The surface this nanobody covers is a patch of loops and neighbouring strands on a DUF4198 domain-containing protein from Acidobacteriota. Every structure and binding outcome here is a computer prediction, not a measurement.

Target sequence: MIKRCLLLLSFVTLAAASNFHIDLYQPTIVNGTTLKPGEARLELKENKAVLKQGKTTVEALVKVENAREKFPYTTVGYKEANHQIKDICLAGTTTRLVFE

Starting nanobody: QVQLQESGGGLVQAGGSLRLSCAASGNSIRVLIGGWYRQAPGKEREFVASIARDGTAIYADSVKGRFTISRDNAKNTVYLQMNSLKPEDTAVYYCAVNVYYSGGGSPPTLYWGQGTQVTVSS

Predicted structure:
């Protein structure tokens, strides 16, 4: 059971997958706060994305969508007019976060 | 499909000016966000400036007040006017643009230029 339940790695991986490293290639406005280009950490708490970059922390409500297949790369999309974030697709997951 | 042509780099003395250009070419494309990055030898690539479709510009702290980013939407071109150049501005400068097709069909895609050398001598 334990050996055949290598789901231990799967469960641990799923449990640990609430925290992500993302690279921002553009300035990114999240809930009125501008994040600089560079590395940021994302923690997903149900319907809330918590983004940390150095001393900056910003929280935003997100709609969690699930794709049919896992994303091979993390992507950050932008709304049409400015640097406001539209969504994040998280590498290695089926998770797409849609920002309000 | 989409090609970026960078120009305007070169050698300049400290205190001098250069203007970089990045022209995106392709059928029915538009620049959503255009920006500039730079990479000095032995360092990681760093953000310099970006400009959104509505003209809103964001700058790295190290270049504020000296550099001005602008865009010409008719030419799908992004410009970086670099004034009061310092030796620490020496780097390869890369344009980076999110490009989309005006007719739709594809999500915006990030494209990188080949890079242009800027050398500021003391």
């Amino acid at each position: 059971m334990i050996k055949r339940c290598l789901l231990l790695l799967s469960f641990v991986t799923l449990a640990a997958a609430s925290n992500f490293h993302i690279d921002l290639y553009q300035p990114t406005i999240v809930n009125g706060t501008t994040l600089k280009p560079g590395e940021a950490r994302l923690e997903l708490k149900e319907n809330k994305a918590v983004l940390k970059q150095g001393k900056t922390t910003v929280e935003a409500l997100v709609k969690v969508e699930n794709a049919r297949e896992k994303f091979p790369y993390t992507t950050v999309g932008y709304k049409e007019a400015n640097h406001q974030i539209k969504d994040i697709c998280l590498a290695g997951t089926t998770t797409r976060l849609v920002f309000e | 499909q989409v090609q970026l042509q960078e120009s305007g780099g070169g050698l300049v003395q400290a205190g001098g000016s250069l203007r970089l250009s990045c022209a995106a070419s392709g059928n029915s494309i538009r620049v959503l966000i255009g920006g500039w990055y730079r990479q000095a030898p032995g360092k990681e690539r760093e953000f310099v400036a970006s400009i959104a479709r509505d003209g809103t510009a964001i700058y790295a702290d190290s270049v504020k007040g000296r550099f001005t980013i602008s865009r010409d939407n008719a030419k799908n071109t992004v410009y970086l006017q670099m004034n009061s150049l310092k030796p620490e501005d020496t780097a390869v400068y890369y344009c980076a643009v999110n490009v989309y097709y005006s007719g739709g069909g594809s999500p915006p895609t990030l494209y990188w230029g080949q890079g242009t050398q800027v050398t500021v001598s003391s």

Residues are numbered sequentially along each chain, not by an antibody scheme. Each round mutates the parent sequence, meaning the best nanobody so far, and is judged against it.

Problem: L32 in CDR1 rests against target E80. Is the L32Y variant predicted to strengthen or weaken binding?

Solution: Predicted to weaken it. The variant has no reliable pose, so its contacts cannot be read. The tyrosine ring may be too bulky here, and the parent stays.

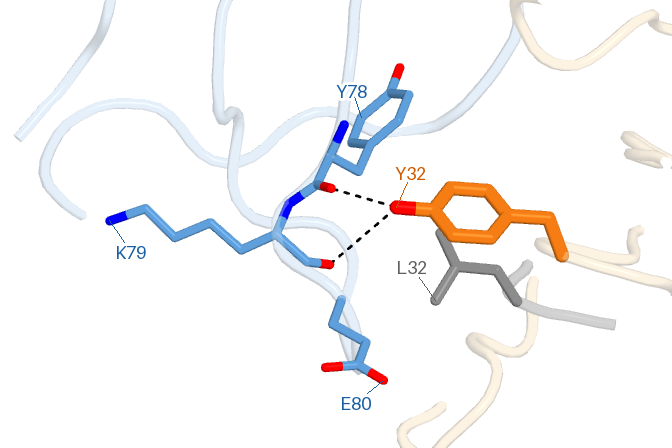
L32Y near target Y78, K79 and E80, with the old side chain gray, the new one orange and target residues blue. Only one of the repeated predictions is pictured each time, with dashes for its possible hydrogen bonds; the discussion ignores those that don't recur across predictions.

Problem: N98 in CDR3 hydrogen bonds to target Q26. Does N98E make the nanobody a better binder in the model?

Solution: Yes, it does. The glutamate gives up that bond and only grazes target Q26 and Y78, so the contacts do not explain the gain. N98E joins the parent sequence.

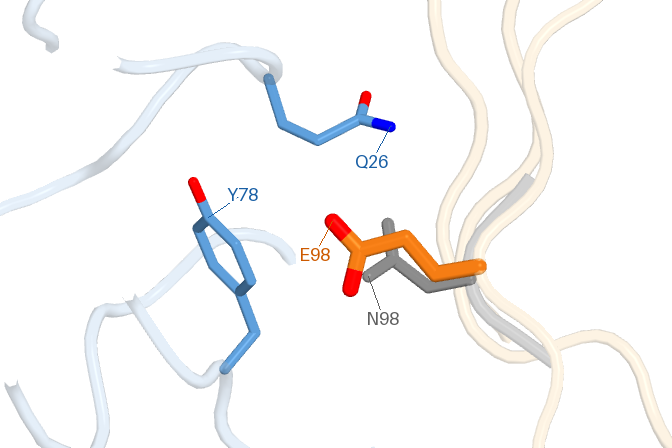
N98E with target Q26 and Y78.

Problem: S50 in CDR2 hydrogen bonds to target Q26 and H83 and lies against P27 and H83. Binder E98 grazes target Q26 and Y78. Are S50Y and E98Q together expected to strengthen binding?

Solution: No, predicted binding gets much weaker, and no dependable pose emerges. Tyrosine could crowd the space that serine fits, but the charge lost at position 98 may also matter. Neither mutation is kept.

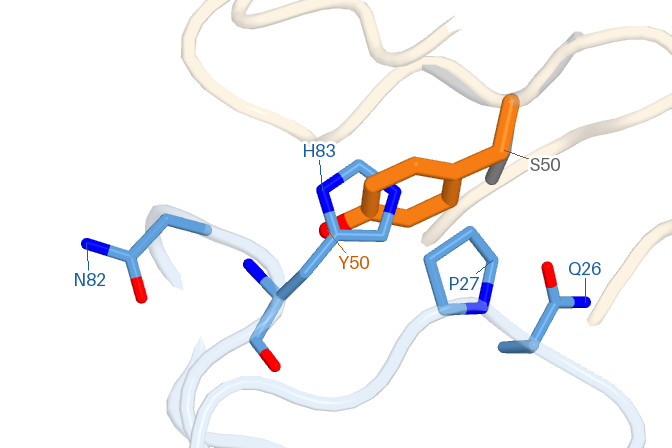
S50Y overlaid on the parent's pose, with target Q26, P27, N82 and H83.

Problem: L32 in CDR1 still touches target E80. Characterise the predicted binding outcome of L32I.

Solution: Greatly improved binding. I32 settles against target Y78. Binder R30 gains a salt bridge to target E80, and binder D54 gains hydrogen bonds to the backbone of E80 and N82, although binder S50 loses its Q26 bond and its packing on P27 and H83. Isoleucine branches closer to the backbone than leucine, which may seat the binder better against this target loop. The parent takes on L32I.

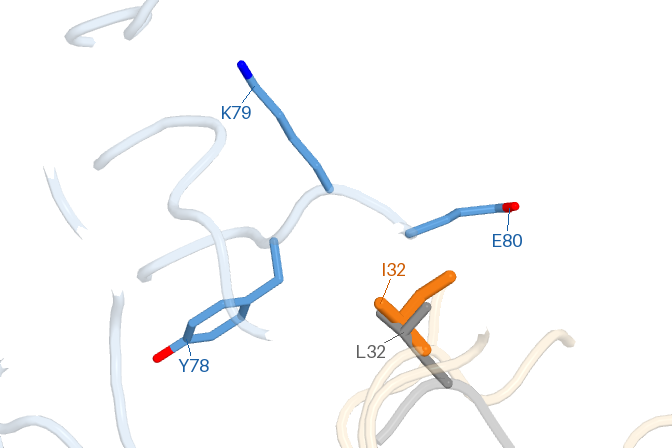
L32I with target Y78, K79 and E80.

Problem: Binder S50 hydrogen bonds to target H83, and L110 in CDR3 leans on target Y25. Suppose S50G and L110F were present. Would predicted binding become poorer?

Solution: Yes, far poorer, with no trustworthy pose. Glycine removes the bonding hydroxyl and may loosen the backbone, while phenylalanine adds bulk. Their effects cannot be separated, and both are dropped.

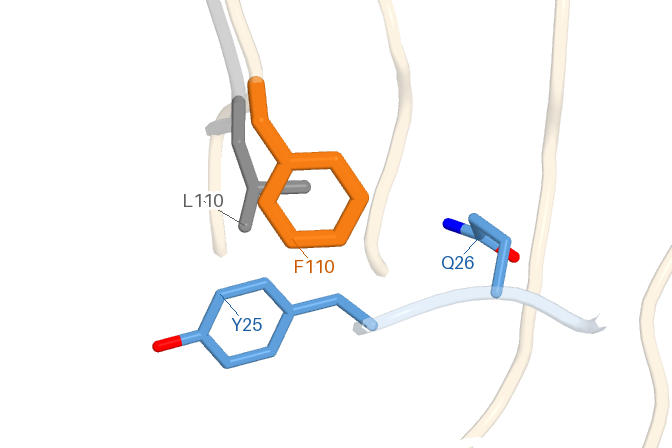
L110F overlaid on the parent's pose, with target Y25 and Q26.

Problem: D54 in CDR2 pairs backbone to backbone with target E80, touches A81 and hydrogen bonds to the backbone of N82. Briefly: D54Y and predicted binding?

Solution: Impairs it severely. The model cannot place the variant with confidence. A short aspartate can accept a hydrogen bond close to the chain, which a large ring probably cannot reproduce. D54 stays.

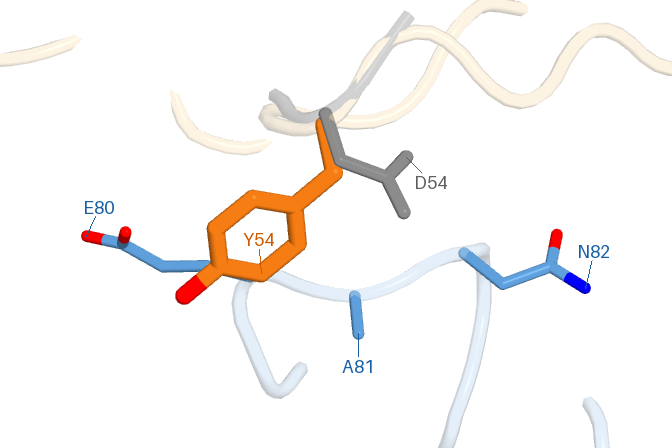
D54Y overlaid on the parent's pose, with target E80, A81 and N82.

Problem: R53 in CDR2 lies against target E80 and forms a salt bridge with it. Is R53Y predicted to strengthen or weaken binding?

Solution: Predicted to strengthen it. Y53 still packs against target E80, binder I32 now reaches E80 too, and binder S50 regains its Q26 bond and P27 contact. With binder R30 already pairing with E80, a flat ring may be more useful than a second positive charge. R53Y is carried forward.

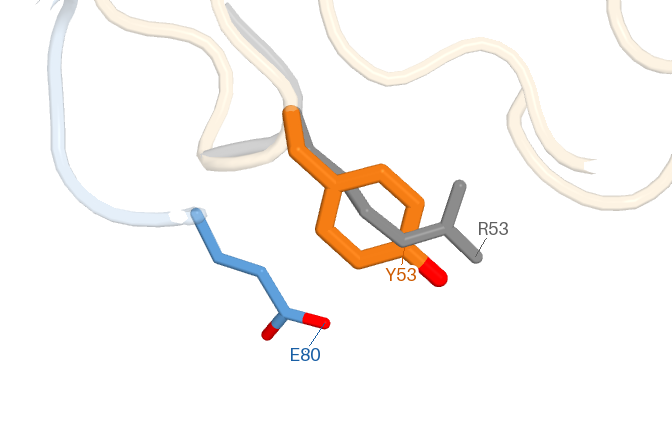
R53Y with target E80.

Problem: I33 in CDR1 nestles among target Q26, Y78 and H83, and binder Y53 covers target E80. Do I33A and Y53R make a better binder in the model?

Solution: No, a far worse one, without a credible pose. Alanine probably leaves a gap among the three target residues, but the pair also undoes the previous gain, so the blame may be shared. The parent is unchanged.

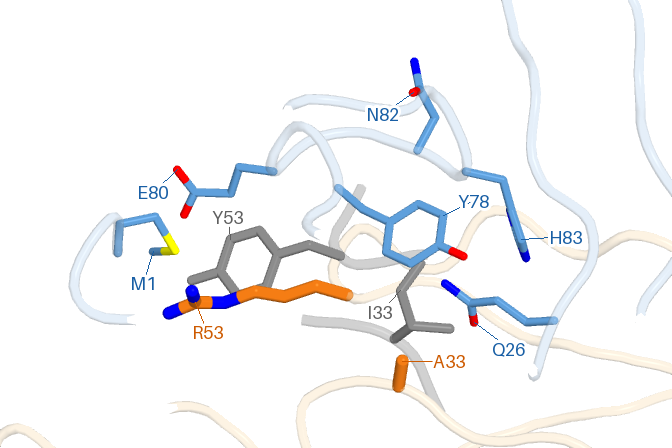
I33A and Y53R with target M1, Q26, Y78, E80, N82 and H83.

Problem: Binder I32 touches target Y78 and E80, and T56 in CDR2 touches target N82. Are I32L and T56S expected to strengthen binding?

Solution: No, predicted binding gets much weaker. L32 keeps only the E80 contact, and S56 just brushes target H83. Binder Y53 and D54 stop packing on E80, and the backbone bond from D54 slips to target A81. Binder Y100 gains a hydrogen bond to E80. Given the earlier effect of L32I, leucine is the likelier cause, though it is not isolated here. Both mutations are discarded.

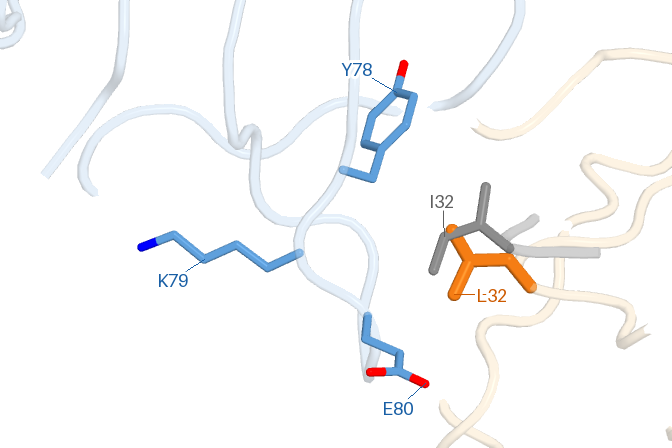
I32L with target Y78, K79 and E80.

Problem: Binder I33 contacts target Q26, Y78 and H83. Characterise the predicted binding outcome of I33V.

Solution: Greatly impaired binding. Valine, one carbon smaller, keeps Q26 and Y78 but no longer reaches H83. Binder D54 and E98 lose their packing on target E80 and Q26 respectively, though binder Y53 gains a backbone bond to E80. The site seems to need a side chain long enough to span all three residues, and I33 remains.

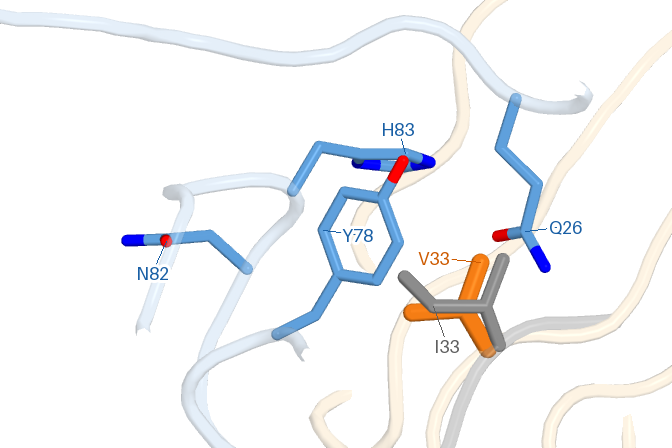
I33V with target Q26, Y78, N82 and H83.

Problem: In CDR3, A96 skims target Q26 and Y100 hydrogen bonds to the backbone of target Y78. Suppose A96V and Y100E were present. Would predicted binding become poorer?

Solution: No, it becomes better. V96 still only skims Q26, while E100 forms a salt bridge with target K86. Binder P108 moves from target G77 to Y73, and binder P107 leaves target T75. Binder R30 and Y37 gain packing on target E80 and Y25 respectively. The new charge pair is a plausible reason, but neither mutation is tested alone. Both enter the parent sequence.

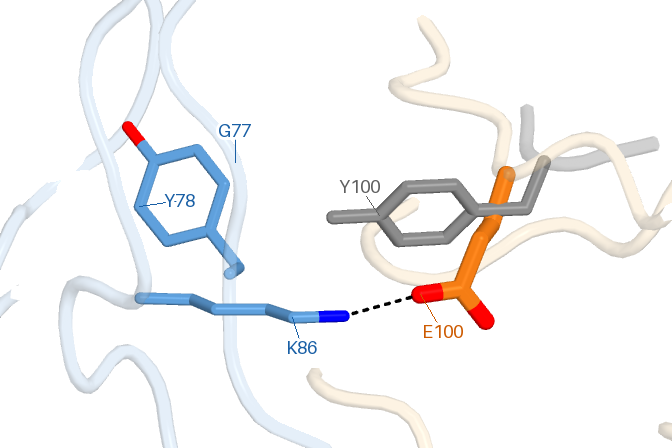
Y100E with target G77, Y78 and K86.

Problem: Binder T56 sits against target N82. Briefly: T56S and predicted binding?

Solution: No real effect. Serine keeps the N82 contact, so threonine's methyl group appears dispensable. This also points to I32L as the cause of the loss when the two were paired. The parent keeps T56.

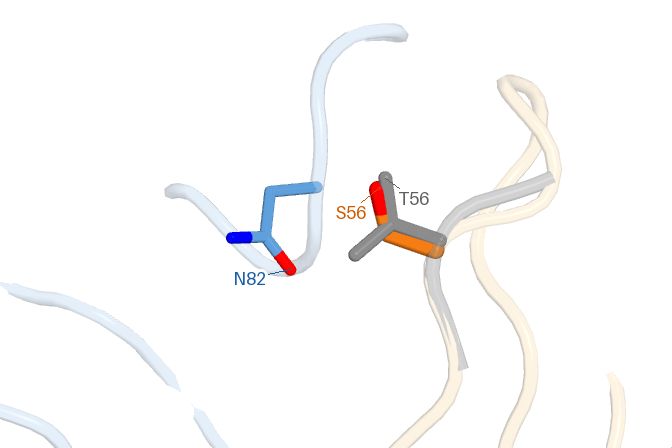
T56S with target N82.

Problem: P108 in CDR3 rests on target Y73. Is P108V predicted to strengthen or weaken binding?

Solution: Neither; predicted binding stays about the same. V108 makes only glancing contact with target T75, V76 and G77, while binder P107 picks up target F71, T75 and C89. This stretch of CDR3 seems able to trade one set of contacts for another. The mutation is not adopted.

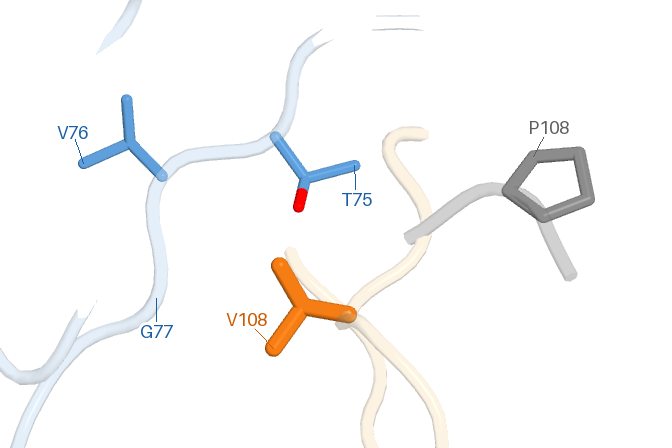
P108V, with the parent overlaid on the new pose, beside target T75, V76 and G77.

Problem: Binder I33 touches target Q26, Y78 and H83, and binder L110 touches target Y25. Do I33L and L110I make a better binder in the model?

Solution: No, it is much the same. Both new side chains keep these partners, although binder E98 loses its packing on Q26. Leucine matches isoleucine in size and reaches H83, which fits the idea that position 33 needs a nonpolar group longer than valine. The parent stands.

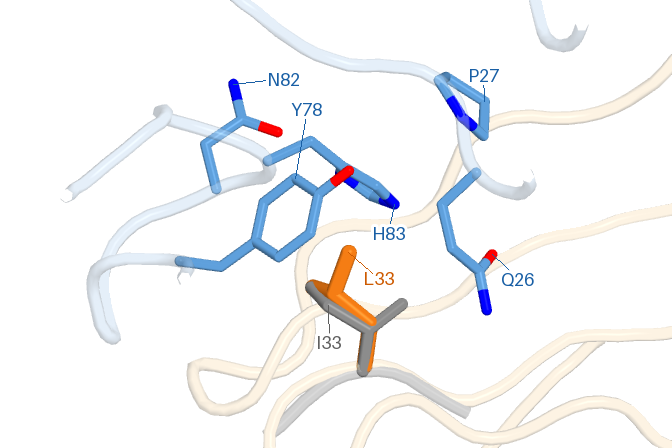
I33L with target Q26, P27, Y78, N82 and H83.

Problem: Binder I33 lies among target Q26, Y78 and H83, while binder S50 hydrogen bonds to Q26 and H83 and packs against P27 and H83. Are I33Q and S50Q expected to strengthen binding?

Solution: No, predicted binding gets much weaker, and the pose becomes uncertain. One glutamine puts a polar amide in a site that suits hydrocarbon, and the other may overfill the serine's space. Either could be responsible, and neither is retained.

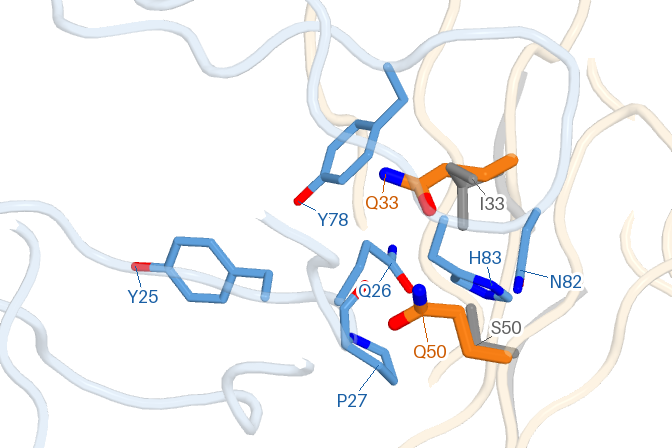
I33Q and S50Q overlaid on the parent's pose, with target Y25, Q26, P27, Y78, N82 and H83.

Problem: Binder L110 lies on target Y25. Characterise the predicted binding outcome of L110R.

Solution: Essentially unchanged binding. Arginine also packs against Y25, perhaps through the hydrocarbon part of its side chain. Since isoleucine keeps this contact too, the position looks tolerant. L110 is left in place.

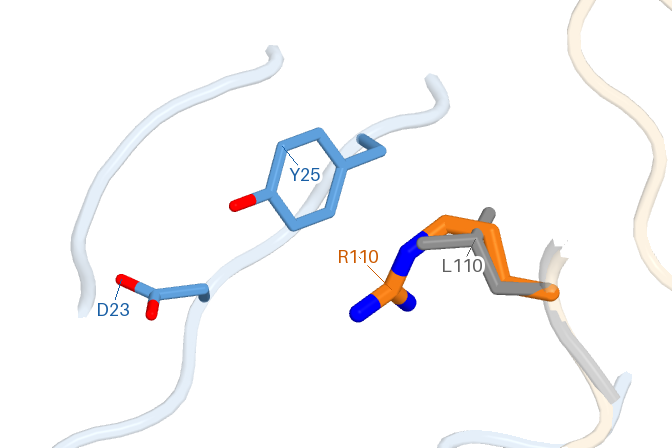
L110R with target D23 and Y25.

Problem: A52 in CDR2 sits against target N82. Suppose A52Q were present. Would predicted binding become poorer?

Solution: Yes, far poorer, and no convincing pose is found. CDR2 probably approaches the target loop too closely here to admit a long side chain. A52 stays.

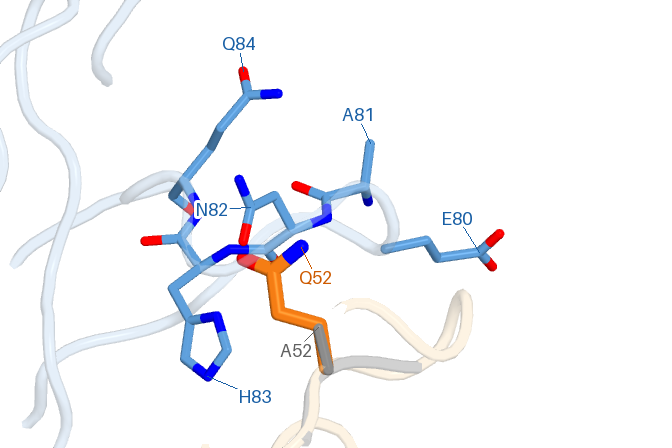
A52Q overlaid on the parent's pose, with target E80, A81, N82, H83 and Q84.

The best design overall carries L32I, R53Y, A96V, N98E and Y100E. It is predicted to bind far better than the starting nanobody, with a confidently modelled interface.

Final nanobody: QVQLQESGGGLVQAGGSLRLSCAASGNSIRVIIGGWYRQAPGKEREFVASIAYDGTAIYADSVKGRFTISRDNAKNTVYLQMNSLKPEDTAVYYCVVEVEYSGGGSPPTLYWGQGTQVTVSS

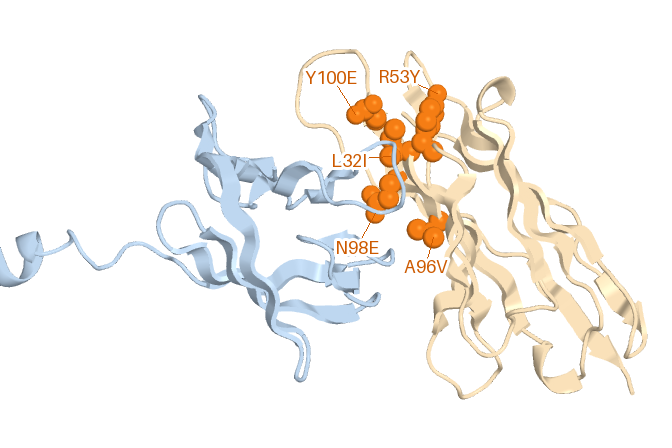
The final complex, with the target pale blue, the binder pale orange and the side chains that differ from the start as orange spheres.

The predictions favor a close fit to the target stretch from Y78 to H83, together with Y25, Q26 and P27. In CDR1, they favor isoleucine at 32 against target Y78, and isoleucine or probably leucine at 33 to span Q26, Y78 and H83. Target E80 is best met by a salt bridge from binder R30, a ring at 53 and a backbone bond from D54. In CDR2 they favor alanine at 52 and aspartate at 54. Serine at 50 bonds to target Q26 and H83 and seems worth keeping, although it is only ever replaced alongside another mutation.

In CDR3, the predictions favor glutamate at 98 and, together with V96, glutamate at 100 opposite target K86. Binder Y37 and W112 meet target Y25, and binder F47 and I58 cover target P27, though none of these is varied. Binder positions 56, 108 and 110 allow some freedom. The changes to avoid are leucine or tyrosine at 32, a shorter side chain at 33, and added bulk at 52 or 54.